Designing a helical minibinder against a JAB1/MPN/MOV34 metalloenzyme domain

The target is a JAB1/MPN/MOV34 metalloenzyme domain-containing protein from Acidobacteriota, and the sequence used here may be only one domain of it. Its family includes metal-dependent enzymes that cut ubiquitin or similar proteins from their partners.

Target sequence: MLTLNAGAWSAMVEHARAEYPRECCGVLLGHLDPADEDVRTATVAIPCRNAYDGDQRDRFFIDPGDQLAAQKRARVEDLEVLGFFHSHPDDEAYFSATDLANSWPWYSNVVVSVRNGEVAGAACFRADEERTRADEEQLNLPE

The binder is a helical minibinder of 76 residues.

Starting design: RKKKIERLIRNISLIMDQFVKFFKQNGNFATEEAYRLLFEYFRDIEEDLGDFTPEELEEFREEMRKMFEEFKKRLQ

The two are predicted to dock like this:
Amino acid sequence: MLTLNAGAWSAMVEHARAEYPRECCGVLLGHLDPADEDVRTATVAIPCRNAYDGDQRDRFFIDPGDQLAAQKRARVEDLEVLGFFHSHPDDEAYFSATDLANSWPWYSNVVVSVRNGEVAGAACFRADEERTRADEEQLNLPE
Amino acid sequence: RKKKIERLIRNISLIMDQFVKFFKQNGNFATEEAYRLLFEYFRDIEEDLGDFTPEELEEFREEMRKMFEEFKKRLQ
Repeated sequence: MLTLNAGAWSAMVEHARAEYPRECCGVLLGHLDPADEDVRTATVAIPCRNAYDGDQRDRFFIDPGDQLAAQKRARVEDLEVLGFFHSHPDDEAYFSATDLANSWPWYSNVVVSVRNGEVAGAACFRADEERTRADEEQLNLPE
Repeated sequence: RKKKIERLIRNISLIMDQFVKFFKQNGNFATEEAYRLLFEYFRDIEEDLGDFTPEELEEFREEMRKMFEEFKKRLQ
């Protein structure tokens, strides 16, 4: 279960809108429940550059420098790297075979659907240890 | 403490995977900056190891060795 606070969600929405019709991407930082690492709260969403060298309308690659900066920020602020987000311009919030192949186990992966420049929904997924399937994770958005 | 080592290894594995993919995508054009960023990242991790027991450090080093060997094969 992943809960996004208002600040993290707002940053994700702003980044997804700004990059449309390209896929946006970024890193989610926050906290694990001390009793259950499957209960997570994202308090920071760090927008990252999409460094994919091809057509970014349906592909993304988090800039390695931005990824390292996010990891450093997590350490300095005593936050966990919970996972990542990216957007699907003019498409559904699903986890593709490409998304699964490029994912890493344990992390929460939020996909944000953006239609005609506006966020239309979101879903969250985790890869299994062998990266042979993605399981949908309960996602709690702020209201 | 054991969960901290697992988190470090997980985060390092992710970073190394992304850098291997980045080097393949860009060839050698980003190499100097990428190496500088990686060096700084690993230096910062060494600061986090200060509280580990000798057994925890040995576990960490063994996992790092396995990971580096796997990533070297991917770059060949």

The site on the target is mixed in character. A helix offers Pro64, Gly65, Gln67, Leu68, Gln71, Lys72 and Arg75. Beside it lie the aromatic residues Phe61, Phe84, Trp104, Trp106 and Tyr107, and the acidic residues Asp53, Asp78 and Glu80. The starting binder meets this surface mostly with its first helix: Leu14, Ile15, Phe19 and Phe22 supply nonpolar contact, while Arg7, Asn11, Gln18 and Gln25 supply polar contact. Its second helix adds Leu37, Tyr41 and Asp44.

Every structure and every binding result described below is computed by a model; none has been measured. Each design is made from the best design so far and compared with it.

1. The first design carries K3P and R7Q. In the starting binder, Lys3 lies near the target's Glu37 with little real contact, while Arg7, on the first helix, packs against Glu80 and forms a salt bridge with it. The new design is predicted to bind more tightly, and both mutations are carried forward. Pro3 has no steady contact, and Gln7 now rests on the target's Trp106 instead of Glu80. Uncharged Gln7 may suit the aromatic surface better than Arg7 did, but the two mutations came together and neither can be credited alone.

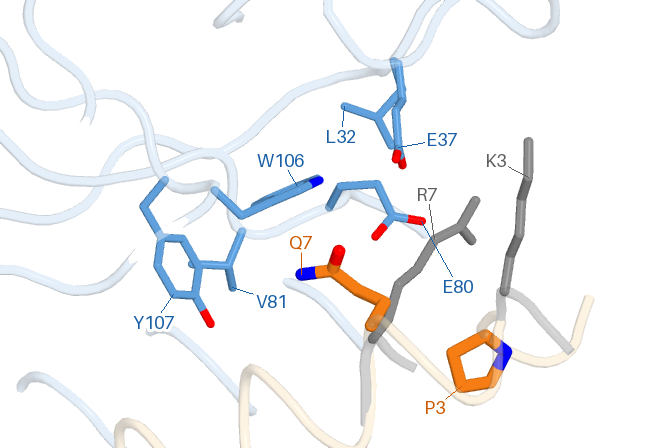
Close-up of R7Q and K3P near target residues Glu37, Glu80 and Trp106, with the old side chains in gray, the new ones in orange and the target's residues in blue. Dashes in these pictures mark polar contacts in a single prediction; only those that persist from model to model count as bonds in the text.

2. Next comes Q18N alone. Gln18, midway along the first helix, hydrogen-bonds to the target's Gln67 and packs against it. With asparagine there, the binder is predicted to bind more tightly, so Q18N is kept. Asn18 touches Phe61, Pro64 and Gln67, and its side chain hydrogen-bonds to the backbone of Ile62. The shorter polar side chain probably fits this spot better.

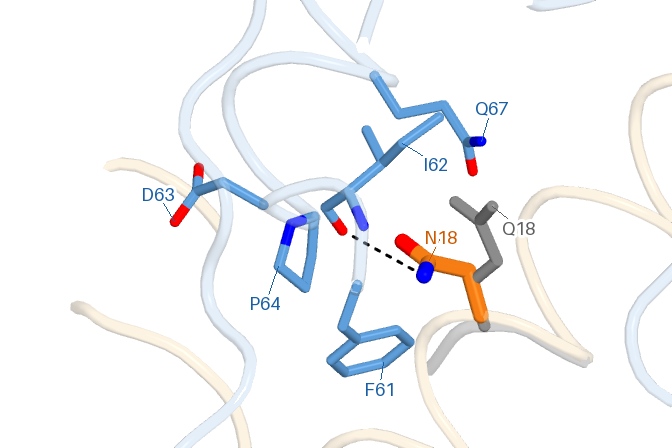
Close-up of Q18N beside target residues Phe61, Ile62, Pro64 and Gln67.

3. This design combines Q7E and L38K. Gln7 packs on the target's Trp106, and Leu38, on the second helix, packs on Leu68. The pair is predicted to bind far more weakly, and the best design so far stands. Glu7 sits close to the target's Glu80, where like charges should repel, and Lys38 finds no steady partner. Either change could contribute to the loss.

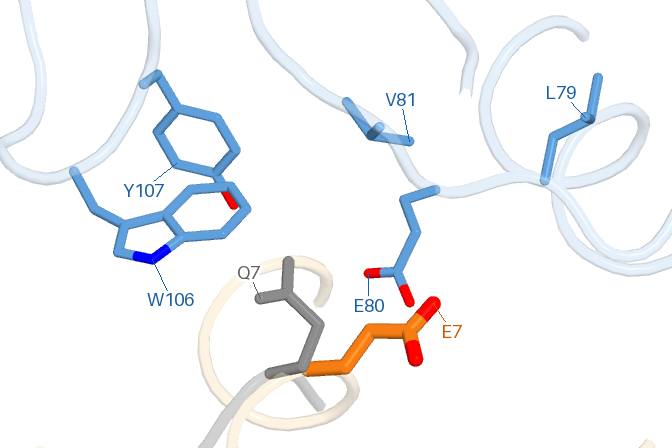
Close-up of Q7E near target residues Glu80 and Trp106.

4. Three mutations arrive together: R10Q, Y41H and F71I. Arg10 packs on the target's Trp106 and makes a backbone hydrogen bond to Tyr107; Tyr41 packs on Leu68 and Gln71; Phe71, on the third helix, has no steady contact. The model expects much weaker binding, so none is kept. It also fails to place the binder reliably, leaving no new contacts to interpret and no way to divide the blame.

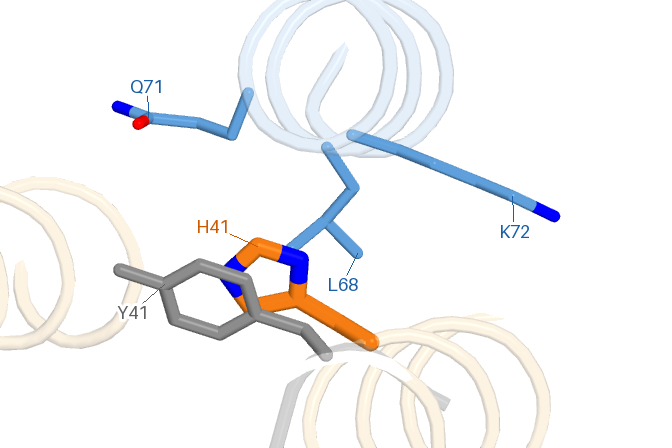
Close-up of Y41H near target residues Leu68 and Gln71.

5. Here N11Y is paired with Q25V. Asn11 packs on the target's Gln71 and hydrogen-bonds to Tyr107 through both side chain and backbone. Gln25, near the end of the first helix, packs on Tyr52 and Asp53 and hydrogen-bonds to the backbone of Ala51 and Asp53. Predicted binding falls sharply, and both mutations are dropped. The binder shifts on the target. Tyr11 gains contact with Gln67, Val81 and Phe84, but Val25 has no steady contact, and its nonpolar side chain cannot replace glutamine's hydrogen bonds.

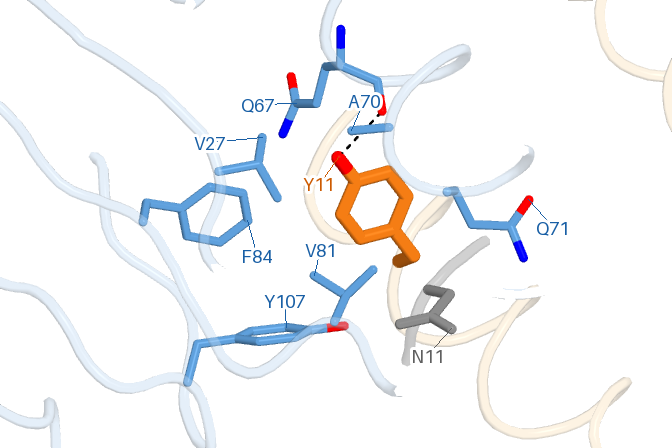
Close-up of N11Y among target residues Gln67, Gln71, Val81, Phe84 and Tyr107.

6. S13R, F19A and L37I are tried together. Ser13 packs on the target's Trp104, Phe19 on Pro64 and Leu68, and Leu37 on Gly65 and Leu68. The result is predicted to bind more weakly, so the best design so far is unchanged. Arg13 still packs on Trp104, and Ile37 reaches Pro64 and Leu68, but Ala19 has no steady contact. Its small side chain probably leaves nonpolar surface uncovered, though the other two mutations may matter as well.

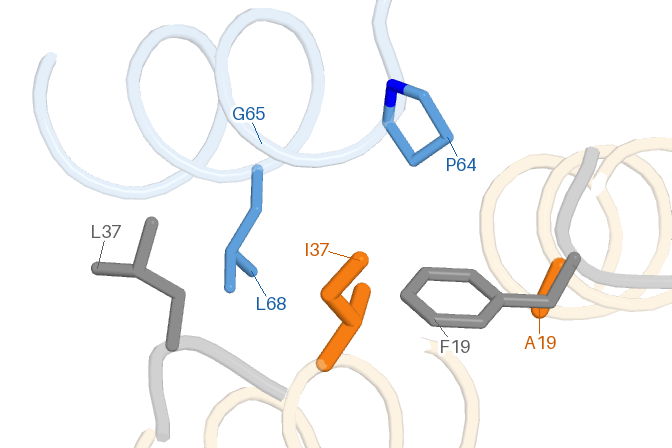
Close-up of L37I and F19A near target residues Pro64, Gly65 and Leu68, with the old binder laid onto the new pose.

7. The next pair is L14M and E40W. Leu14 packs among the target's Gln67, Phe84, Trp104 and Tyr107, and Glu40, on the second helix, forms a salt bridge with Lys72. This design, too, is predicted to bind more weakly and is set aside. Met14 keeps all four of leucine's contacts, whereas Trp40 has no steady contact. An uncharged tryptophan cannot form the salt bridge, which may explain part of the loss.

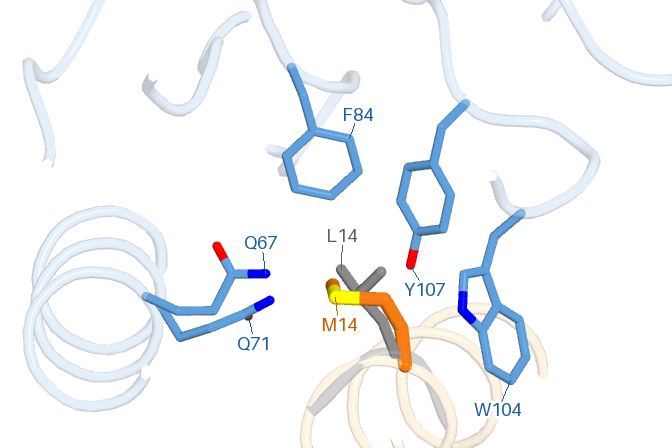
Close-up of L14M among target residues Gln67, Phe84, Trp104 and Tyr107.

8. F22I, L37K and E40D follow as a set. Phe22 packs on the target's Phe61 and Pro64, Leu37 on Gly65 and Leu68, and Glu40 pairs with Lys72. Binding is predicted to be far weaker, and nothing is carried forward. The model gives no dependable placement, so the contacts cannot show which mutation does the harm.

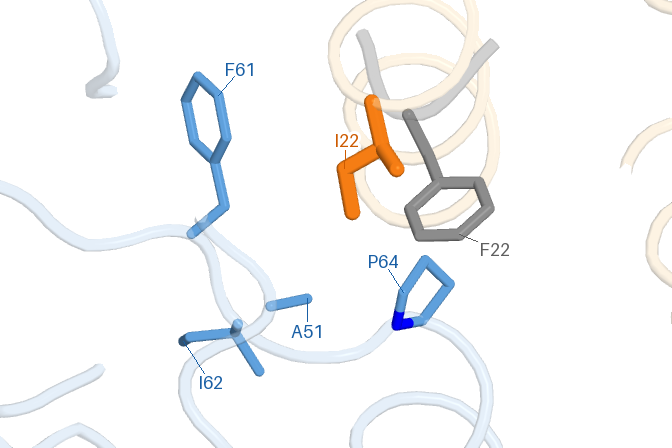
Close-up of F22I near target residues Phe61 and Pro64.

9. F22L is now combined with A34V. Phe22 has the contacts just described, and Ala34, at the second helix, makes only light contact with the target's Gly65 and Leu68. Once more the design is predicted to bind far more weakly, and it is not adopted. Leu22 still packs on Phe61 and Pro64, while Val34 has no steady contact. Losing the aromatic ring at position 22 may be costly, but A34V is not ruled out as a cause.

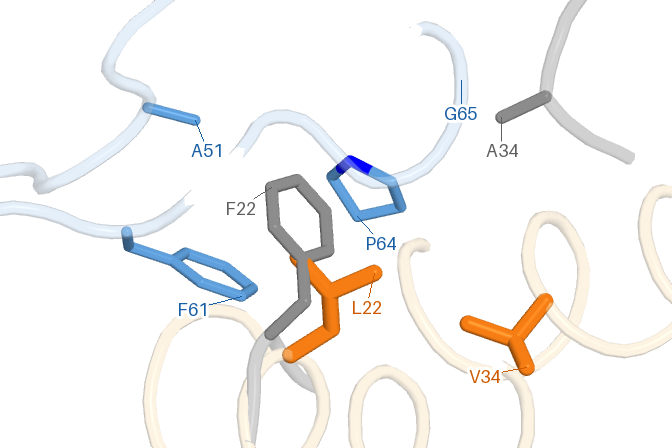
Close-up of F22L and A34V near target residues Phe61, Pro64 and Gly65.

10. R10D, K21S and Q25L change three polar positions on the first helix. Arg10 packs on the target's Trp106 and bonds to Tyr107 through its backbone; Lys21 packs on Phe61 and hydrogen-bonds to Asn102; Gln25 holds the backbone of Ala51 and Asp53. The model predicts a large loss of binding, and the mutations are discarded. No reliable placement emerges, so the loss cannot be assigned to any one of them.

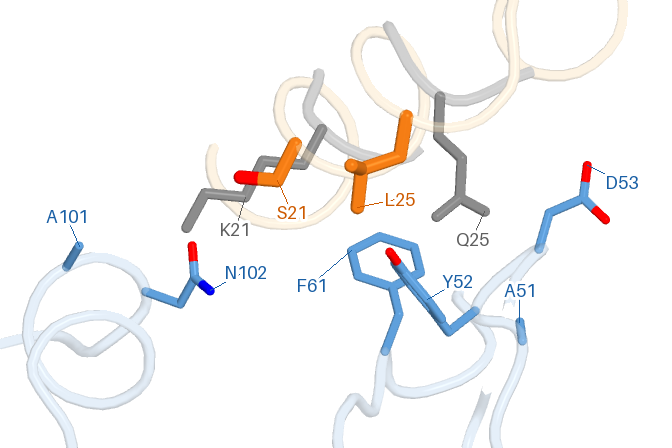
Close-up of Q25L and K21S near target residues Ala51, Asp53, Phe61 and Asn102.

11. A single mutation, Q7R, restores the starting residue in the improved background. Gln7 packs on the target's Trp106. The change is predicted to make the design bind more weakly, and Gln7 stays. Arg7 recovers its packing and salt bridge with Glu80 but gives up Trp106. This isolates position 7: glutamine is preferred here, although the contacts alone do not say why a salt bridge should be worth less.

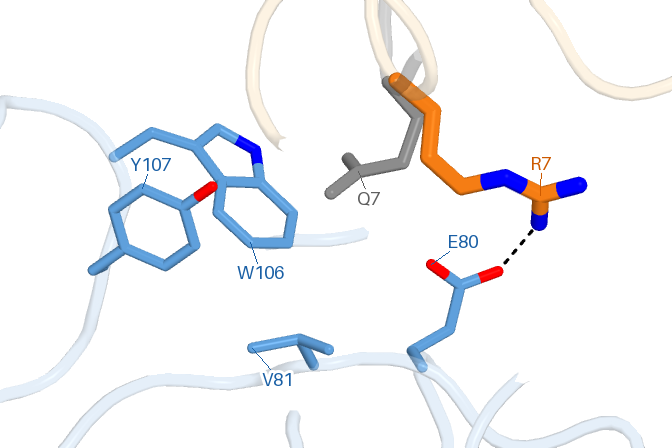
Close-up of Q7R between target residues Glu80 and Trp106.

12. I15L is also tested alone. Ile15 faces the target's helix and packs on Gln67, Leu68 and Gln71. With leucine, the design is predicted to bind more weakly, so Ile15 is retained. Leu15 keeps Gln67 and Leu68 but loses Gln71. The two side chains match in size and polarity, so the difference probably lies in their shape.

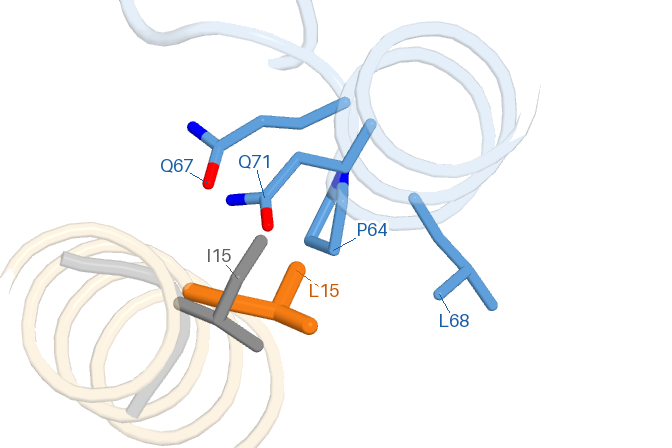
Close-up of I15L against target residues Gln67, Leu68 and Gln71.

13. Q25K, L38V and Y41L come together. Gln25 holds the target's Ala51–Asp53 loop, Leu38 packs on Leu68, and Tyr41 packs on Leu68 and Gln71. Predicted binding is much weaker, and the best design so far remains in place. Lys25 only grazes Tyr52, Val38 has no steady contact, and Leu41 keeps Leu68 but not Gln71. The smaller valine probably reaches less of the surface, but the three effects cannot be separated.

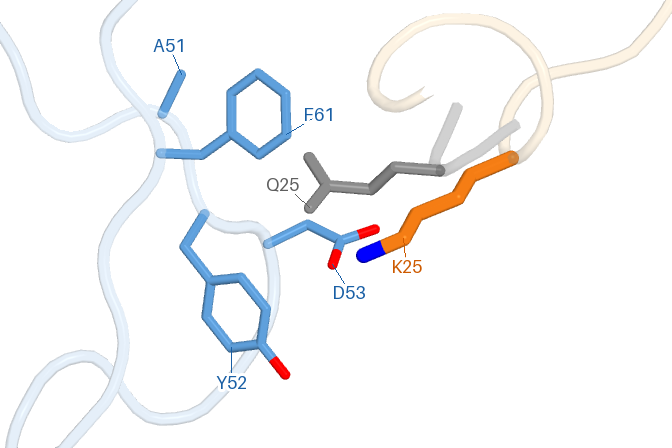
Close-up of Q25K near target residues Ala51, Tyr52 and Asp53.

14. Y41L now stands alone. Tyr41, on the second helix, packs on the target's Leu68 and Gln71. This one mutation is enough for the design to be predicted to bind far more weakly, and Tyr41 is kept. The model finds no reliable placement, so the contacts offer no explanation; the loss of the aromatic ring, with its polar hydroxyl, is a plausible one.

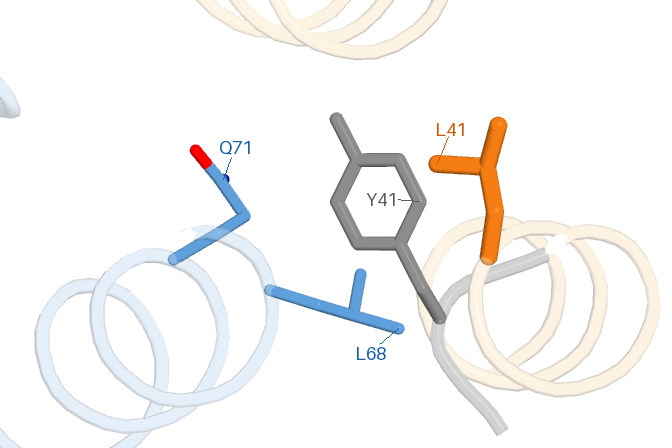
Close-up of Y41L near target residues Leu68 and Gln71.

15. F19Y, F22I and A30S form the next set. Phe19 packs on the target's Pro64 and Leu68, Phe22 on Phe61 and Pro64, and Ala30, in a loop, has no steady contact. Far weaker binding is predicted, and all three are rejected. Tyr19 loses Leu68, Ile22 keeps both of its partners, and Ser30 still makes no contact. The added polarity at position 19 may suit the nonpolar Leu68 poorly, though F22I could be equally to blame.

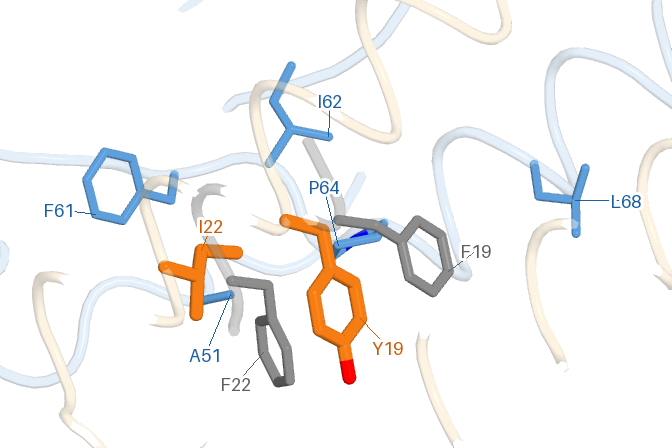
Close-up of F22I and F19Y near target residues Phe61, Pro64 and Leu68.

16. L14A, F22Y and A34T are introduced together. Leu14 packs on the target's Gln67, Phe84, Trp104 and Tyr107, Phe22 on Phe61 and Pro64, and Ala34 lightly touches Gly65 and Leu68. The combination is predicted to bind more tightly and becomes the best design so far. Ala14 only skims its old partners, Tyr22 keeps both of its own, and Thr34 packs on Gly65. Asn18 swaps its bond to Ile62 for one to Gln67, and Asp44 pairs with Lys72. Tyr22 preserves the aromatic ring, which may help, but the gain belongs to the set.

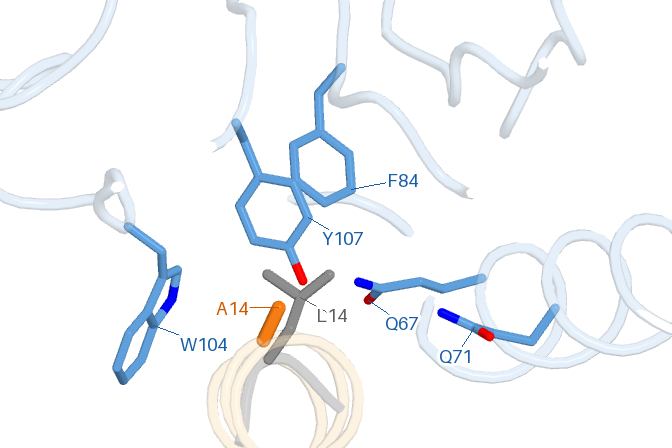
Close-up of L14A among target residues Gln67, Phe84, Trp104 and Tyr107.

17. On this new background come I15L, Q25K and I45T. Ile15 packs on the target's Gln67, Leu68 and Gln71; Gln25 packs on Tyr52, Asp53 and Phe61 and hydrogen-bonds to the backbone of Ala51 and Asp53; Ile45 has no steady contact. The design is predicted to bind far more weakly, and it goes no further. Leu15 again loses Gln71, and Lys25 keeps only Tyr52. Thr45 gains a hydrogen bond to Arg75, evidently too little to compensate. Arg1 also loses its salt bridges with Asp78 and Glu80.

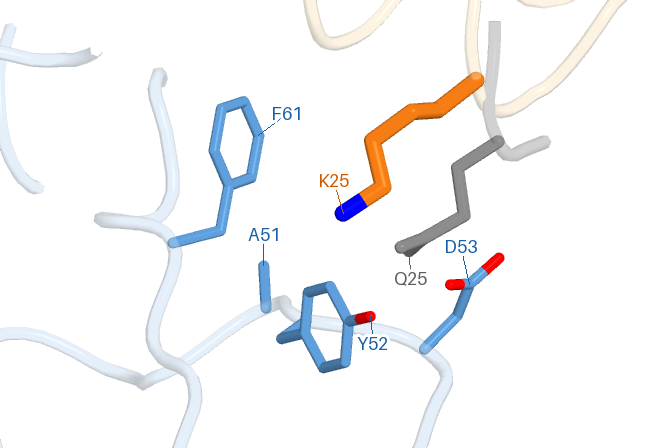
Close-up of Q25K near target residues Ala51, Tyr52, Asp53 and Phe61.

18. R1M, Q25K and E70L follow. Arg1 forms salt bridges with the target's Asp78 and Glu80, Gln25 has the contacts just listed, and Glu70 has no steady contact. Weaker binding is predicted, and the mutations are not kept. Met1, being uncharged, cannot form the salt bridges and has no steady contact. Lys25 does pair with Asp53 but loses its hydrogen bonds to the loop backbone. Either change may account for the drop.

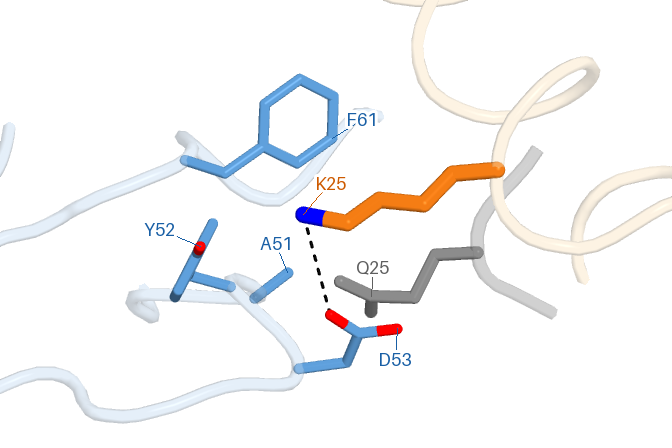
Close-up of Q25K near target residues Ala51, Tyr52 and Asp53.

19. Last, I15L is tried alone on the newer background. Ile15 still packs on the target's Gln67, Leu68 and Gln71. The substitution is again predicted to bind more weakly, and Ile15 stays. Leu15 loses Gln71 as before, and Ser13 and Thr34 lose their packing on Trp104 and Gly65. Shape is again the likely reason, since size and polarity barely change.

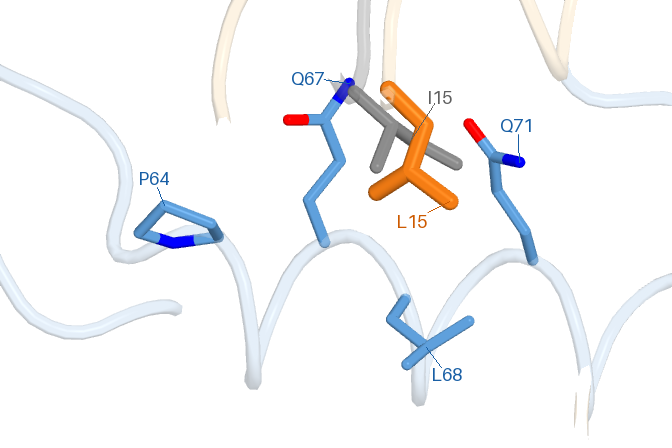
Close-up of I15L against target residues Gln67, Leu68 and Gln71.

The overall best is design 16, which differs from the start by K3P, R7Q, L14A, Q18N, F22Y and A34T. It is predicted to bind much more tightly than the starting design.

Final design: RKPKIEQLIRNISAIMDNFVKYFKQNGNFATEETYRLLFEYFRDIEEDLGDFTPEELEEFREEMRKMFEEFKKRLQ

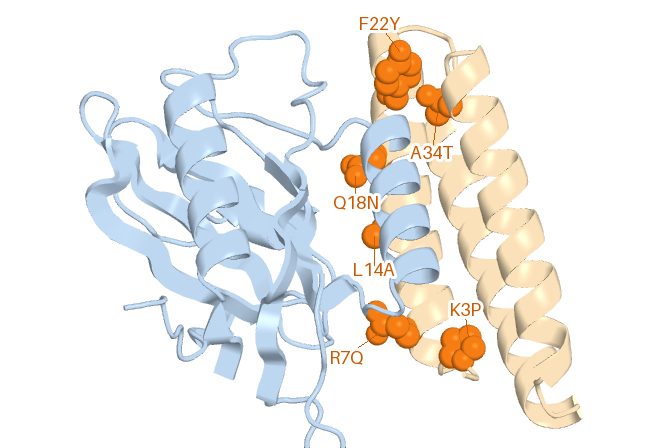
The whole final complex, with the target in pale blue, the binder in pale orange and the side chains that differ from the start as orange spheres.

What this target wants from a binder

The predictions favor a first helix that combines nonpolar and polar contact. Position 15 is the best-tested nonpolar site: isoleucine beats leucine in two backgrounds. Position 22 appears to want an aromatic ring, since tyrosine is accepted while leucine and isoleucine appear only in losing designs, always with other mutations. Phenylalanine at 19 is the safest choice on similar, shared evidence. Leucine at 14 is not essential, because alanine there belongs to the best design.

Among the polar positions, asparagine at 18 is favored over glutamine, and glutamine at 7 over arginine. Glutamate at 7 is best avoided, as it faces the target's Glu80. Glutamine at 25 suits the loop from Ala51 to Asp53: valine, leucine and lysine all appear only in weaker designs, though never alone. Arginine at 10 and asparagine at 11 also look worth keeping, on evidence that is likewise mixed with other changes.

On the second helix, tyrosine at 41 is the clearest requirement, since leucine alone is predicted to cost a great deal. Leucines at 37 and 38 cover Gly65 and Leu68, and lysine at either looks unwise. Acidic residues at 44, 47 and 48 face the target's Lys72 and Arg75, and are sensible to retain although no design tests them. The broader caution is that a new salt bridge or hydrogen bond does not guarantee a predicted gain: Q7R gains one and is still expected to bind more weakly.